Researcher: The target is a head-tail adaptor protein from Acidobacteriota, possibly a single domain of it.

Target sequence: MSEAKRKEREAEAEETRTIAGRRFRRQGGGAWVDTAYQPAQATVNVRRGSEQFRALVADTPELRSIANAFSGEVIVVWQGRAYRIR

Starting antibody Fv, numbered sequentially along each chain: VH: QVQLQQSGAEVMKPGASVKISCKGTGYTFTDHYMEWVKQRPGHGLERIGEIDAEYGIINYNEKFRGKATFTADKSSKTAYMQLSSLTSEDSAVYYCARGDSDHWAMDYWGQGTSVTVSS VL: DVLMTQTPLSLPVSLGDQASISCRSSQSLLDDDGNSYLEWYLQKPGQSPKLLIYKVSNRASGVPDRFSGSGSGTDFTLKISRVEAEDLGVYYCFQDMHDPDTFGGGTKLEIK

Predicted starting complex, target first:
Amino acid sequence: MSEAKRKEREAEAEETRTIAGRRFRRQGGGAWVDTAYQPAQATVNVRRGSEQFRALVADTPELRSIANAFSGEVIVVWQGRAYRIR
Amino acid sequence: QVQLQQSGAEVMKPGASVKISCKGTGYTFTDHYMEWVKQRPGHGLERIGEIDAEYGIINYNEKFRGKATFTADKSSKTAYMQLSSLTSEDSAVYYCARGDSDHWAMDYWGQGTSVTVSS
Amino acid sequence: DVLMTQTPLSLPVSLGDQASISCRSSQSLLDDDGNSYLEWYLQKPGQSPKLLIYKVSNRASGVPDRFSGSGSGTDFTLKISRVEAEDLGVYYCFQDMHDPDTFGGGTKLEIK
């Protein structure tokens, strides 16, 4: 593997943001994924503007901040649950 | 051009497990969720859940948690669903379907895989 | 779970007739931006389902303009202006607003 190719992979893996105490990594498809997310951990799917979304964020200002910080799909792990906010 | 090719029909005994494959071609496999849908005669359609092959992101309909298990292989562009502890209630046609990247509607469907659980 | 109720269960028609199929959801499918997440699928005899309509009224690629969808919130309608033989089969509505995503029970469009 060339030095240039290795550095490209490292840069892609290091595009990250921290919002409300959670660290997120941007993936090749444009989604932001909580670094605590474990592959194959099942998500609860929640659409922005839904009743389920409003209920979720009503008690959890951190999740509201996370959902507002990203315009697209975000996967967040919160209190042991994985949420796919879309 | 988009094609979803499923594995062939299965006849199984109660208590066994079965693994159904769905190979997606003609599009970037890792850019879309693969959806799984069950159809029993006379019972319409039920969404089982979905998997994203790039990151292993999975959603299950809670009704199927523990019954269905999803995996995917990026290199072969193939998604899999395993059904465990088969009963007669699992006799159905199972479809895979591609989730559209912009609207997440199921825009392309596989041909279906018939699973028959016989006593 | 959101219950999706379709009426009628069976809709006999003559070719060339207008057909109208209703779908009602037990919870609103409306988001804050005014979109409703309601889809329509057709399963022709012996075939896999095929996407017809997404977000209430948007026809999927290749779907003829004789198909139109309308509605908002909880009440939705699929109309076929002139039924052709290739339109026969079972129509399903589907909501993609609430987890779990759920199908309606289906409406069979068949020859009178």
């Amino acid at each position: 593997m060339s030095e240039a190719k290795r550095k490209e992979r490292e840069a892609e893996a290091e595009e990250t943001r921290t919002i409300a105490g959670r660290r997120f990594r941007r993936q090749g498809g444009g989604a932001w994924v909580d670094t605590a997310y474990q592959p194959a951990q099942a998500t609860v799917n929640v659409r922005r503007g839904s009743e389920q979304f409003r209920a979720l964020v009503a008690d959890t200002p951190e999740l509201r901040s996370i959902a507002n910080a990203f315009s697209g799909e975000v996967i967040v792990v919160w209190q042991g649950r994985a949420y796919r906010i879309r | 051009q988009v094609q979803l090719q499923q594995s062939g029909a299965e006849v199984m005994k109660p208590g066994a497990s079965v693994k159904i494959s769905c190979k997606g071609t003609g599009y970037t496999f890792t850019d879309h969720y693969m959806e799984w849908v069950k159809q029993r005669p006379g019972h319409g359609l039920e969404r089982i859940g979905e998997i994203d092959a790039e990151y292993g992101i999975i959603n299950y309909n809670e009704k199927f948690r523990g019954k269905a298990t999803f995996t995917a292989d990026k290199s072969s562009k193939t998604a899999y669903m395993q059904l465990s502890s088969l009963t007669s209630e699992d006799s159905a046609v199972y479809y895979c379907a591609r989730g559209d990247s912009d609207h997440w509607a199921m825009d392309y469907w596989g041909q279906g895989t018939s699973v028959t659980v016989s006593s | 779970d959101v219950l999706m109720t379709q009426t009628p269960l069976s809709l006999p028609v003559s070719l060339g007739d207008q057909a109208s199929i209703s779908c009602r959801s037990s919870q609103s499918l409306l988001d804050d931006d005014g979109n409703s997440y309601l889809e329509w699928y057709l399963q022709k005899p012996g075939q896999s389902p095929k996407l017809l309509i997404y977000k209430v009224s948007n026809r999927a690629s290749g779907v003829p303009d004789r198909f139109s969808g309308s509605g908002s919130g909880t009440d939705f309608t699929l109309k076929i202006s002139r039924v052709e033989a290739e339109d026969l089969g079972v129509y399903y509505c589907f909501q993609d607003m609430h987890d779990p995503d759920t199908f309606g029970g289906g409406t069979k469009l068949e020859i009178k």

Modeller: All structures and binding effects here are computed estimates that would need confirming by experiment.

Researcher: Assume VH p.Glu54Arg, VL p.Tyr37Met and VL p.Asp96Asn are introduced. Is binding predicted to drop?

Modeller: Yes, it's predicted to drop steeply, with no reliable pose. In the parent, VL Asp96 forms salt bridges with target Arg47 and Arg86, VL Tyr37 rests against Arg47, and VH Glu54 grazes target Gly28 and Gly29. Removing acids and adding a base plausibly suits this arginine-rich surface poorly.

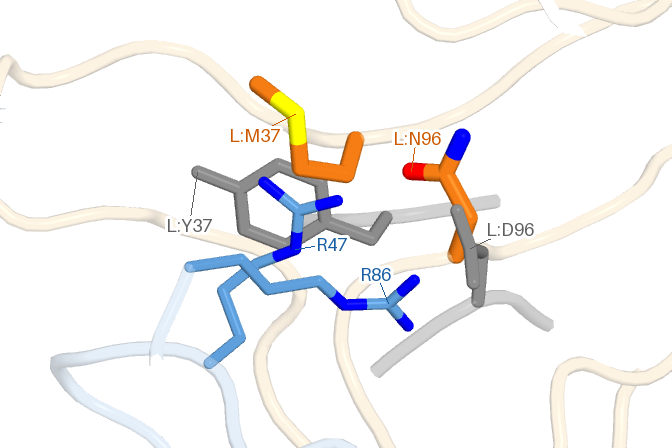
VL p.Asp96Asn and p.Tyr37Met by target Arg47 and Arg86, with old side chains gray, new ones orange and target residues blue. Throughout, dashed lines are the polar contacts of just the one model drawn; the text counts only contacts that most of the models share.

Researcher: What would you expect from VH p.Tyr33Ile with VL p.Leu30Gln?

Modeller: Expect much weaker binding, and no dependable placement. VH Tyr33 lies against target Glu73 and Arg84 and hydrogen-bonds to both, whereas VL Leu30 only brushes target Gly49. Isoleucine has neither ring nor hydroxyl, making it the likelier culprit.

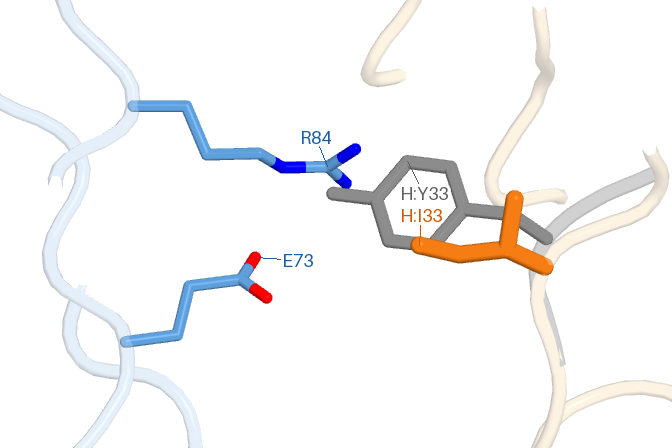
VH p.Tyr33Ile near target Glu73 and Arg84.

Researcher: Would VH p.Ile57Phe, VH p.Asn59Arg and VL p.Asp32Asn strengthen the grip?

Modeller: No, the predicted grip is far weaker and the pose uncertain. The parent's VH Ile57 nestles against target Tyr37 and Ile75, VH Asn59 hydrogen-bonds to the target's Thr43 backbone, and VL Asp32 pairs with target Arg54. Extra bulk and lost charge pairing could both contribute.

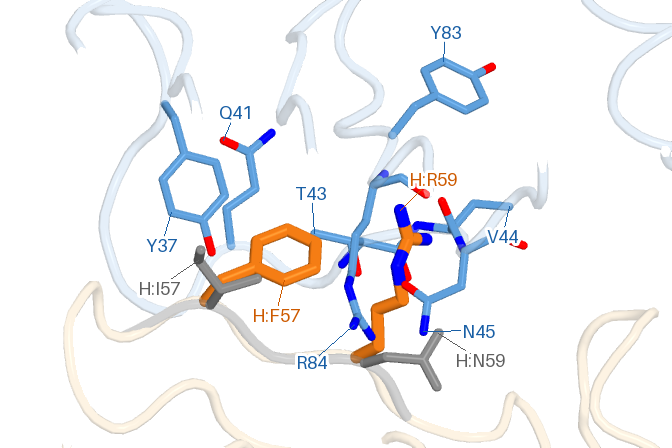
VH p.Ile57Phe and p.Asn59Arg laid onto the parent's pose, near target Tyr37, Thr43 and Asn45.

Researcher: Would VH p.Asp52Gln, VL p.Met97Leu and VL p.His98Glu disrupt binding?

Modeller: No, they greatly enhance predicted binding, and this mutant becomes the parent. VL His98 hardly reached target Gln52. Glutamate settles along target Ser50, Glu51 and Gln52 and hydrogen-bonds to the backbone of the latter two, despite Glu51's like charge. Exposed amide groups at a helix start generally welcome a carboxylate, which may explain part of the gain. VL Leu97 keeps methionine's contacts with target Arg47 and Ser50, and VH Gln52 just reaches target Gln27.

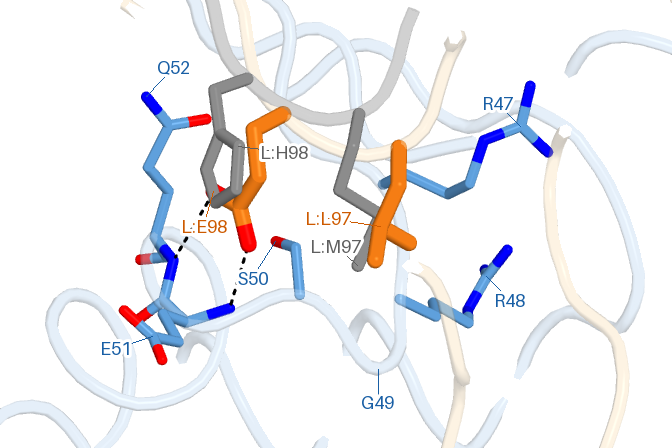
VL p.Met97Leu and p.His98Glu beside target Arg47, Ser50, Glu51 and Gln52.

Researcher: With VH p.Gln52Asp, p.Gly56Val and p.Ile58Asn, does the antibody hold on as well as before?

Modeller: No, it's predicted to hold far less well. VH Asp52 loses the faint touch on target Gln27. VH Val56 keeps its backbone bonds to target Tyr37 and Ala40 and adds packing on Ala40, while VH Asn58 trades packing on Ala40 for a backbone-directed hydrogen bond. Losing that nonpolar contact may matter, but the contacts don't explain so large a fall.

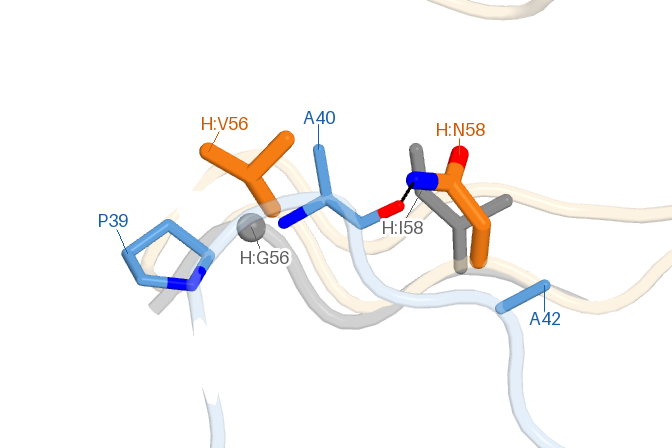
VH p.Ile58Asn and p.Gly56Val near target Pro39, Ala40 and Ala42.

Researcher: Suppose we make VH p.Gln52Met, VH p.Gly56Leu and VL p.Asp31Tyr. Does predicted binding drop?

Modeller: Yes, it's predicted to drop. VH Met52 still only skims target Gln27, VH Leu56 adds contact with target Pro39 and Ala40, and VL Tyr31 extends from target Gly49 to Arg47, Arg48 and the Arg86 backbone. Yet an acid near arginines is gone, as is VL Glu98's bond to the target's Gln52 backbone, perhaps outweighing the added packing.

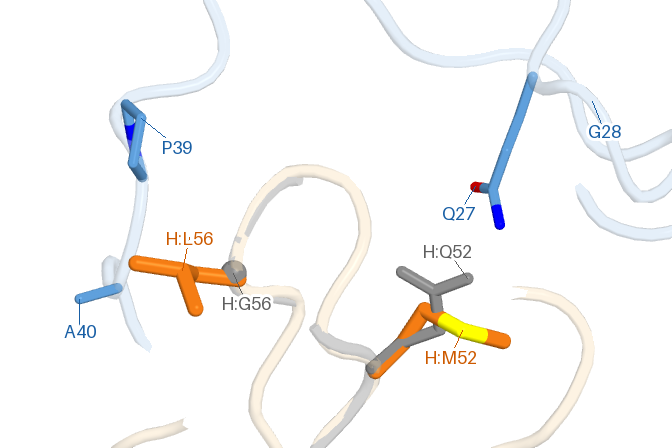
VH p.Gly56Leu and p.Gln52Met near target Gln27, Pro39 and Ala40.

Researcher: What would you expect from VL p.Asp99Arg alone?

Modeller: Expect far weaker binding, with no trustworthy pose. VL Asp99 sits against target Asn45, and its backbone hydrogen-bonds to target Gln52. A long, positive side chain probably fits badly there, on a face already rich in arginine.

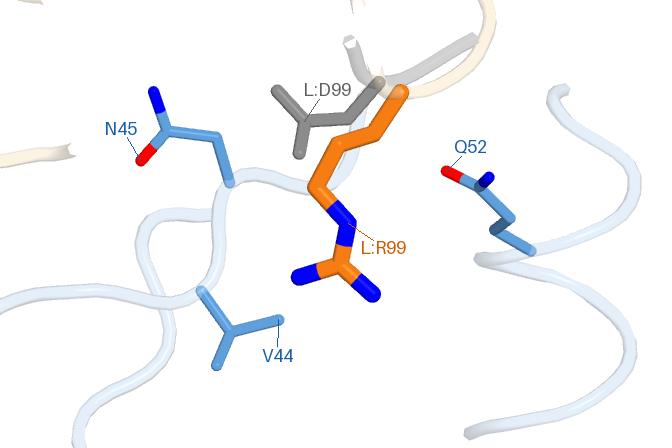
VL p.Asp99Arg near target Val44, Asn45 and Gln52.

Researcher: Would VH p.Glu54Phe, VL p.Tyr37Arg and VL p.Glu98Pro tighten the grip?

Modeller: No, the modelled grip weakens sharply, leaving no credible pose. VH Glu54 has no stable contact to lose. However, proline cannot reproduce VL Glu98's side-chain hydrogen bonds, and VL Arg37 would put positive charge where tyrosine meets target Arg47. Either could be costly.

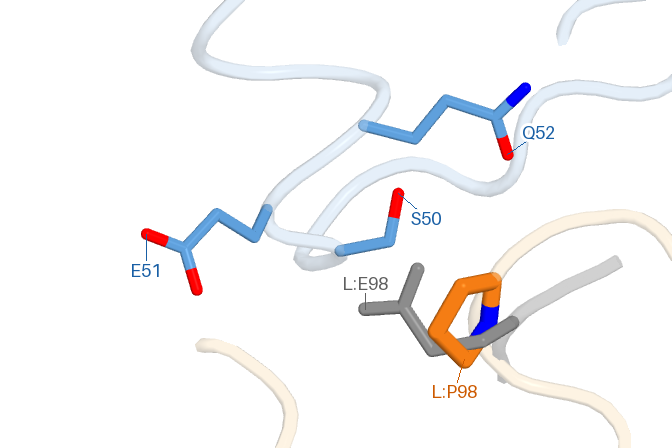
VL p.Glu98Pro beside target Ser50, Glu51 and Gln52.

Researcher: Would VH p.Tyr33Phe with VH p.Tyr55Arg disrupt binding?

Modeller: Yes, predicted binding is badly disrupted. VH Phe33 still leans on target Arg84 but loses the hydrogen bonds to it and Glu73. VH Arg55 keeps contact with target Gln27, gives up Val33 and gains a salt bridge to Glu73, though close to positive Arg84. The missing hydroxyl and that repulsion are both suspects.

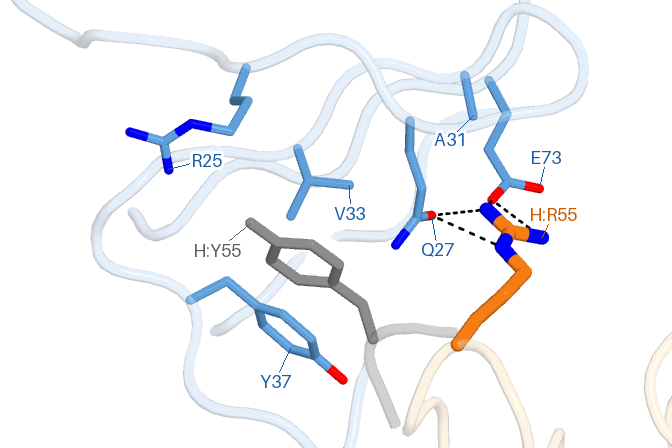
VH p.Tyr55Arg near target Gln27, Val33 and Glu73.

Researcher: Does the VL p.Glu98Leu mutant hold onto the target as well as the parent?

Modeller: No, it's predicted to hold less well. Leucine touches only target Gln52, losing Ser50, Glu51 and the hydrogen bonds to the target backbone. This isolated change suggests those bonds are worth more than relief from Glu51's nearby charge.

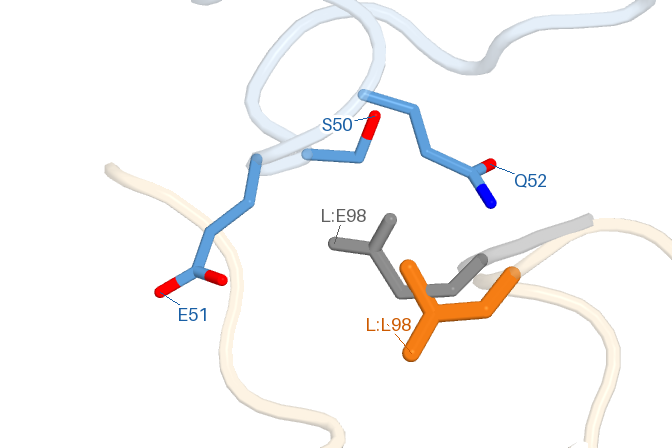
VL p.Glu98Leu beside target Ser50, Glu51 and Gln52.

Researcher: Assume VH p.Gln52Leu, VL p.Tyr37Leu and VL p.Leu97Thr go in. Is binding predicted to fall?

Modeller: Yes, it's predicted to fall a long way. VL Leu37 still meets target Arg47, but the shorter VL Thr97 scarcely reaches Arg47 or Ser50, and VH Leu52 loses its light touch on target Gln27. Thinner packing around Arg47 is a plausible cause, though not isolated.

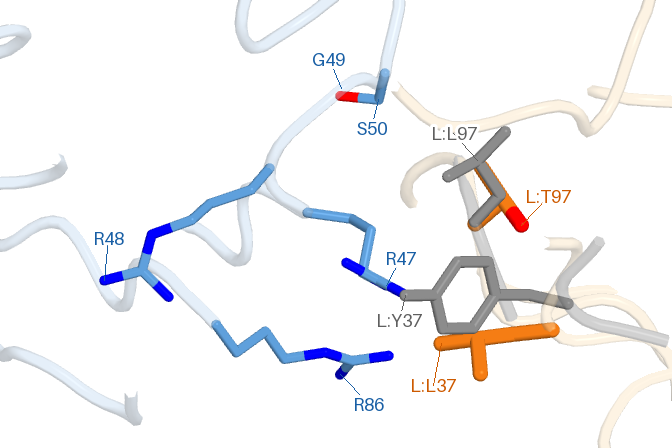
VL p.Leu97Thr and p.Tyr37Leu around target Arg47 and Ser50.

Researcher: What would you expect from VH p.Gly56His?

Modeller: Expect stronger binding, and this becomes the parent. Histidine preserves glycine's backbone bonds to target Tyr37 and Ala40 while laying its ring against Pro39 and Ala40. That packing probably helps. Leucine made similar contacts in a mutant predicted to be weaker, so either its companion mutations hurt or the ring fits better.

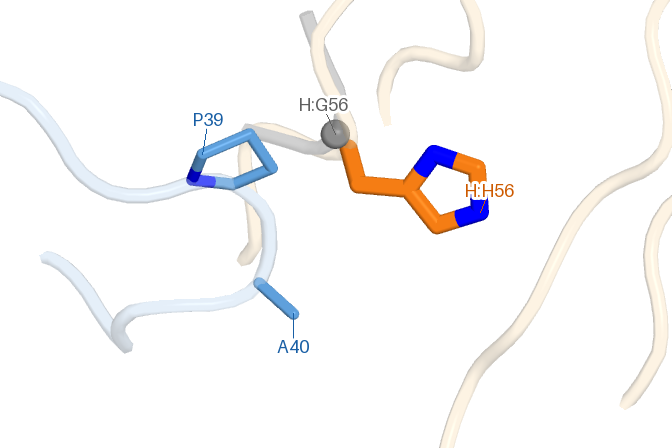
VH p.Gly56His against target Pro39 and Ala40.

Researcher: Would VH p.Ile57Leu strengthen the grip?

Modeller: No, it greatly weakens the predicted grip. Leucine still contacts target Tyr37 and Ile75, but VH Asn59's hydrogen bond and VL Asp99's packing at target Asn45 disappear, while VL Asp101 gains a salt bridge to target Arg86. Different branching may shift the fit, though the contacts only partly explain the drop.

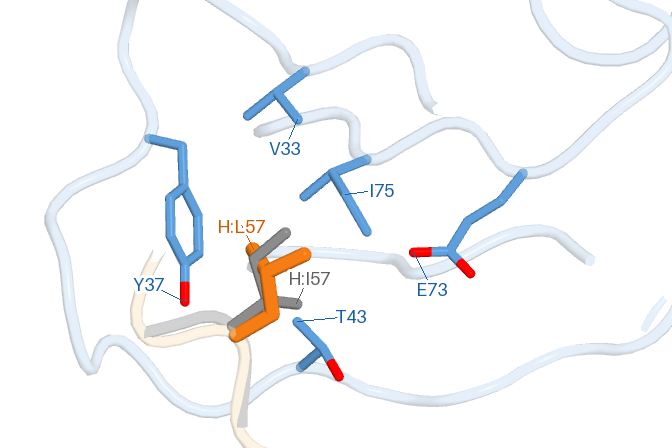
VH p.Ile57Leu near target Tyr37 and Ile75.

Researcher: Would VH p.Glu50Asp, VL p.Asp32Asn and VL p.Asp99Lys disrupt binding?

Modeller: Yes, severely in the prediction, which finds no convincing pose. VH Glu50 hydrogen-bonds to target Asn45 and pairs with Arg84, and aspartate may fall short. VL Asn32 cannot form the salt bridge to target Arg54, and VL Lys99 repeats the charge reversal that fared poorly with arginine.

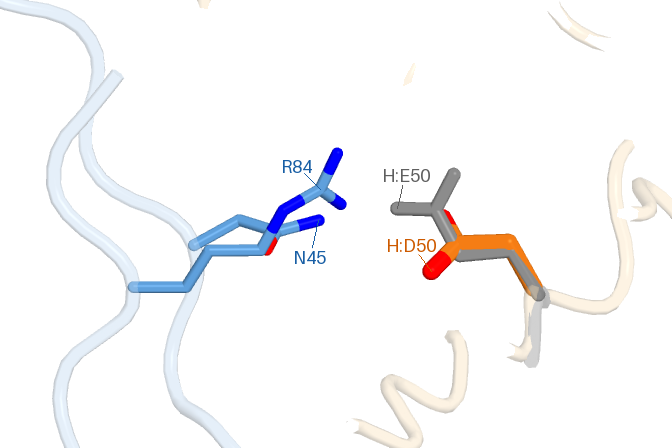
VH p.Glu50Asp laid onto the parent's pose, near target Asn45 and Arg84.

Researcher: With VH p.Ile57Val and VL p.Asp32Asn, does the mutant hold on as well?

Modeller: No, its predicted hold is far poorer. The smaller VH Val57 still touches target Tyr37 and Ile75, but neighbouring VH His56 stops packing on target Ala40. VL Asn32 rests on target Gly49 and loses the Arg54 salt bridge. I can't divide the cost between them.

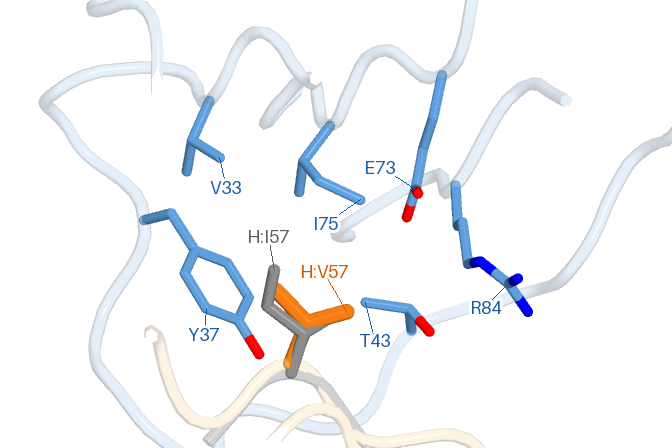
VH p.Ile57Val near target Tyr37 and Ile75.

Researcher: Assume VH p.Tyr55Ala and VH p.Ile58Val are introduced. Is binding predicted to drop?

Modeller: No, it's predicted to rise, and both carry forward into the parent. VH Ala55 gives up tyrosine's hydrogen bond and packing with target Gln27. VH Val58 retains the Ala40 contact and backbone bonds to Thr43 on the target, and VH Trp104 gains packing on target Arg86. Smaller side chains may let the loop seat better, but the contacts leave the reason open.

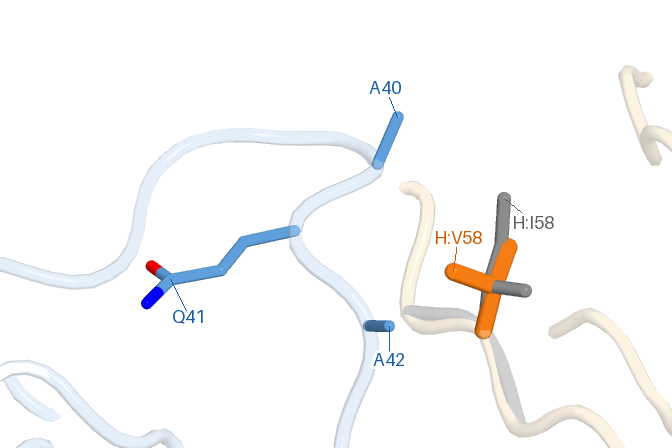
VH p.Ile58Val beside target Ala40, Gln41 and Ala42.

Researcher: What would you expect from VL p.Tyr37Gln?

Modeller: Expect roughly unchanged binding, so the parent stays. Glutamine keeps the packing on target Arg47 and adds a hydrogen bond to it, while VL Asp31 loses contact with target Gly49. An aromatic ring seems optional here.

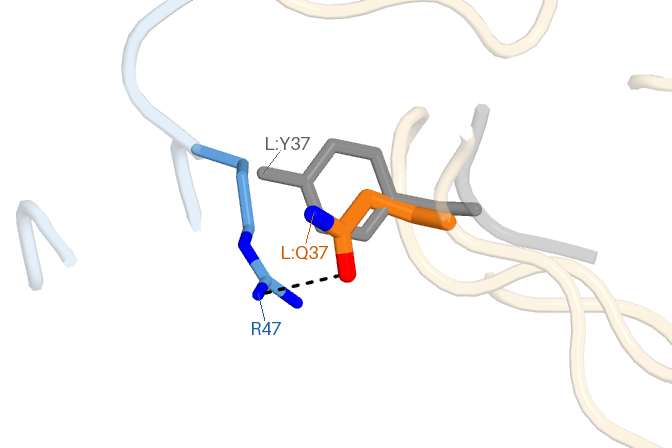
VL p.Tyr37Gln beside target Arg47.

Researcher: Would VH p.Asp31Asn strengthen the grip?

Modeller: No, predicted binding stays about where it is, and the parent is kept. Either side chain only grazes target Gly28 and Gly29. VH Glu54 gains hydrogen bonds to their backbone, while VH Trp104 loses its packing on target Arg86. This peripheral charge appears dispensable.

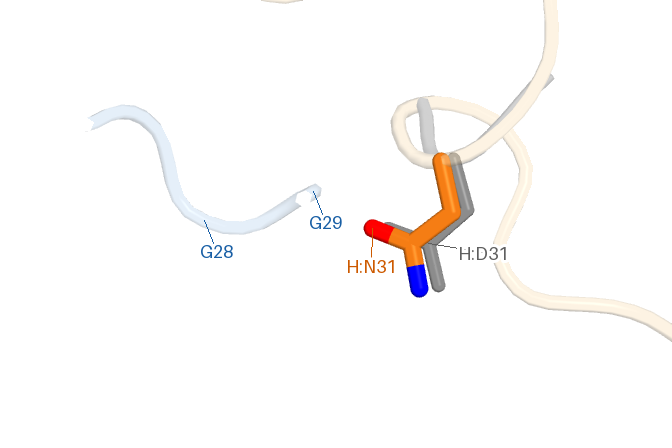
VH p.Asp31Asn near target Gly28 and Gly29.

Researcher: Which design comes out best overall?

Modeller: The one carrying VH p.Asp52Gln, p.Tyr55Ala, p.Gly56His and p.Ile58Val with VL p.Met97Leu and p.His98Glu. It is predicted to bind far better than the start, with a confidently modelled interface.

Its sequence: VH: QVQLQQSGAEVMKPGASVKISCKGTGYTFTDHYMEWVKQRPGHGLERIGEIQAEAHIVNYNEKFRGKATFTADKSSKTAYMQLSSLTSEDSAVYYCARGDSDHWAMDYWGQGTSVTVSS VL: DVLMTQTPLSLPVSLGDQASISCRSSQSLLDDDGNSYLEWYLQKPGQSPKLLIYKVSNRASGVPDRFSGSGSGTDFTLKISRVEAEDLGVYYCFQDLEDPDTFGGGTKLEIK

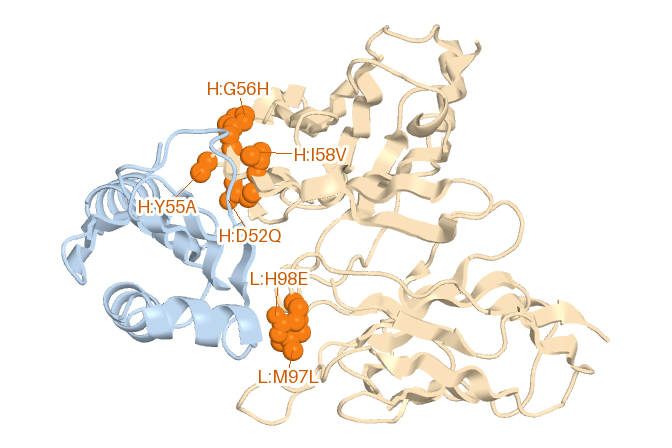
The whole final complex, with the target pale blue, the binder pale orange and side chains that differ from the start as orange spheres.

Researcher: So what does this target want from a binder?

Modeller: The predictions favor acids facing its arginines: VH Glu50 at Arg84, VL Asp32 at Arg54, and VL Asp96 at Arg47 and Arg86. They also favor keeping VH Tyr33 to bond with target Glu73 and Arg84. These were only altered alongside other mutations, so their individual importance is inferred.

Single mutations give firmer support for VL Glu98 bonding to the target's Glu51 and Gln52 backbone, VL Asp99 beside target Asn45, VH Ile57 against target Tyr37 and Ile75, and VH His56 over target Pro39. The best design also has nonpolar VL Leu97 at target Arg47 and compact VH Val58 at target Ala40, with the VH loop's backbone bonded to target Ala40 and Thr43. VH 55 can be small, VH 31 tolerates asparagine, and VL 37 tolerates glutamine.

The predictions argue against adding positive charge, neutralizing the paired acids or reshaping VH Ile57, even to leucine. Extra contacts alone do not guarantee better predicted binding.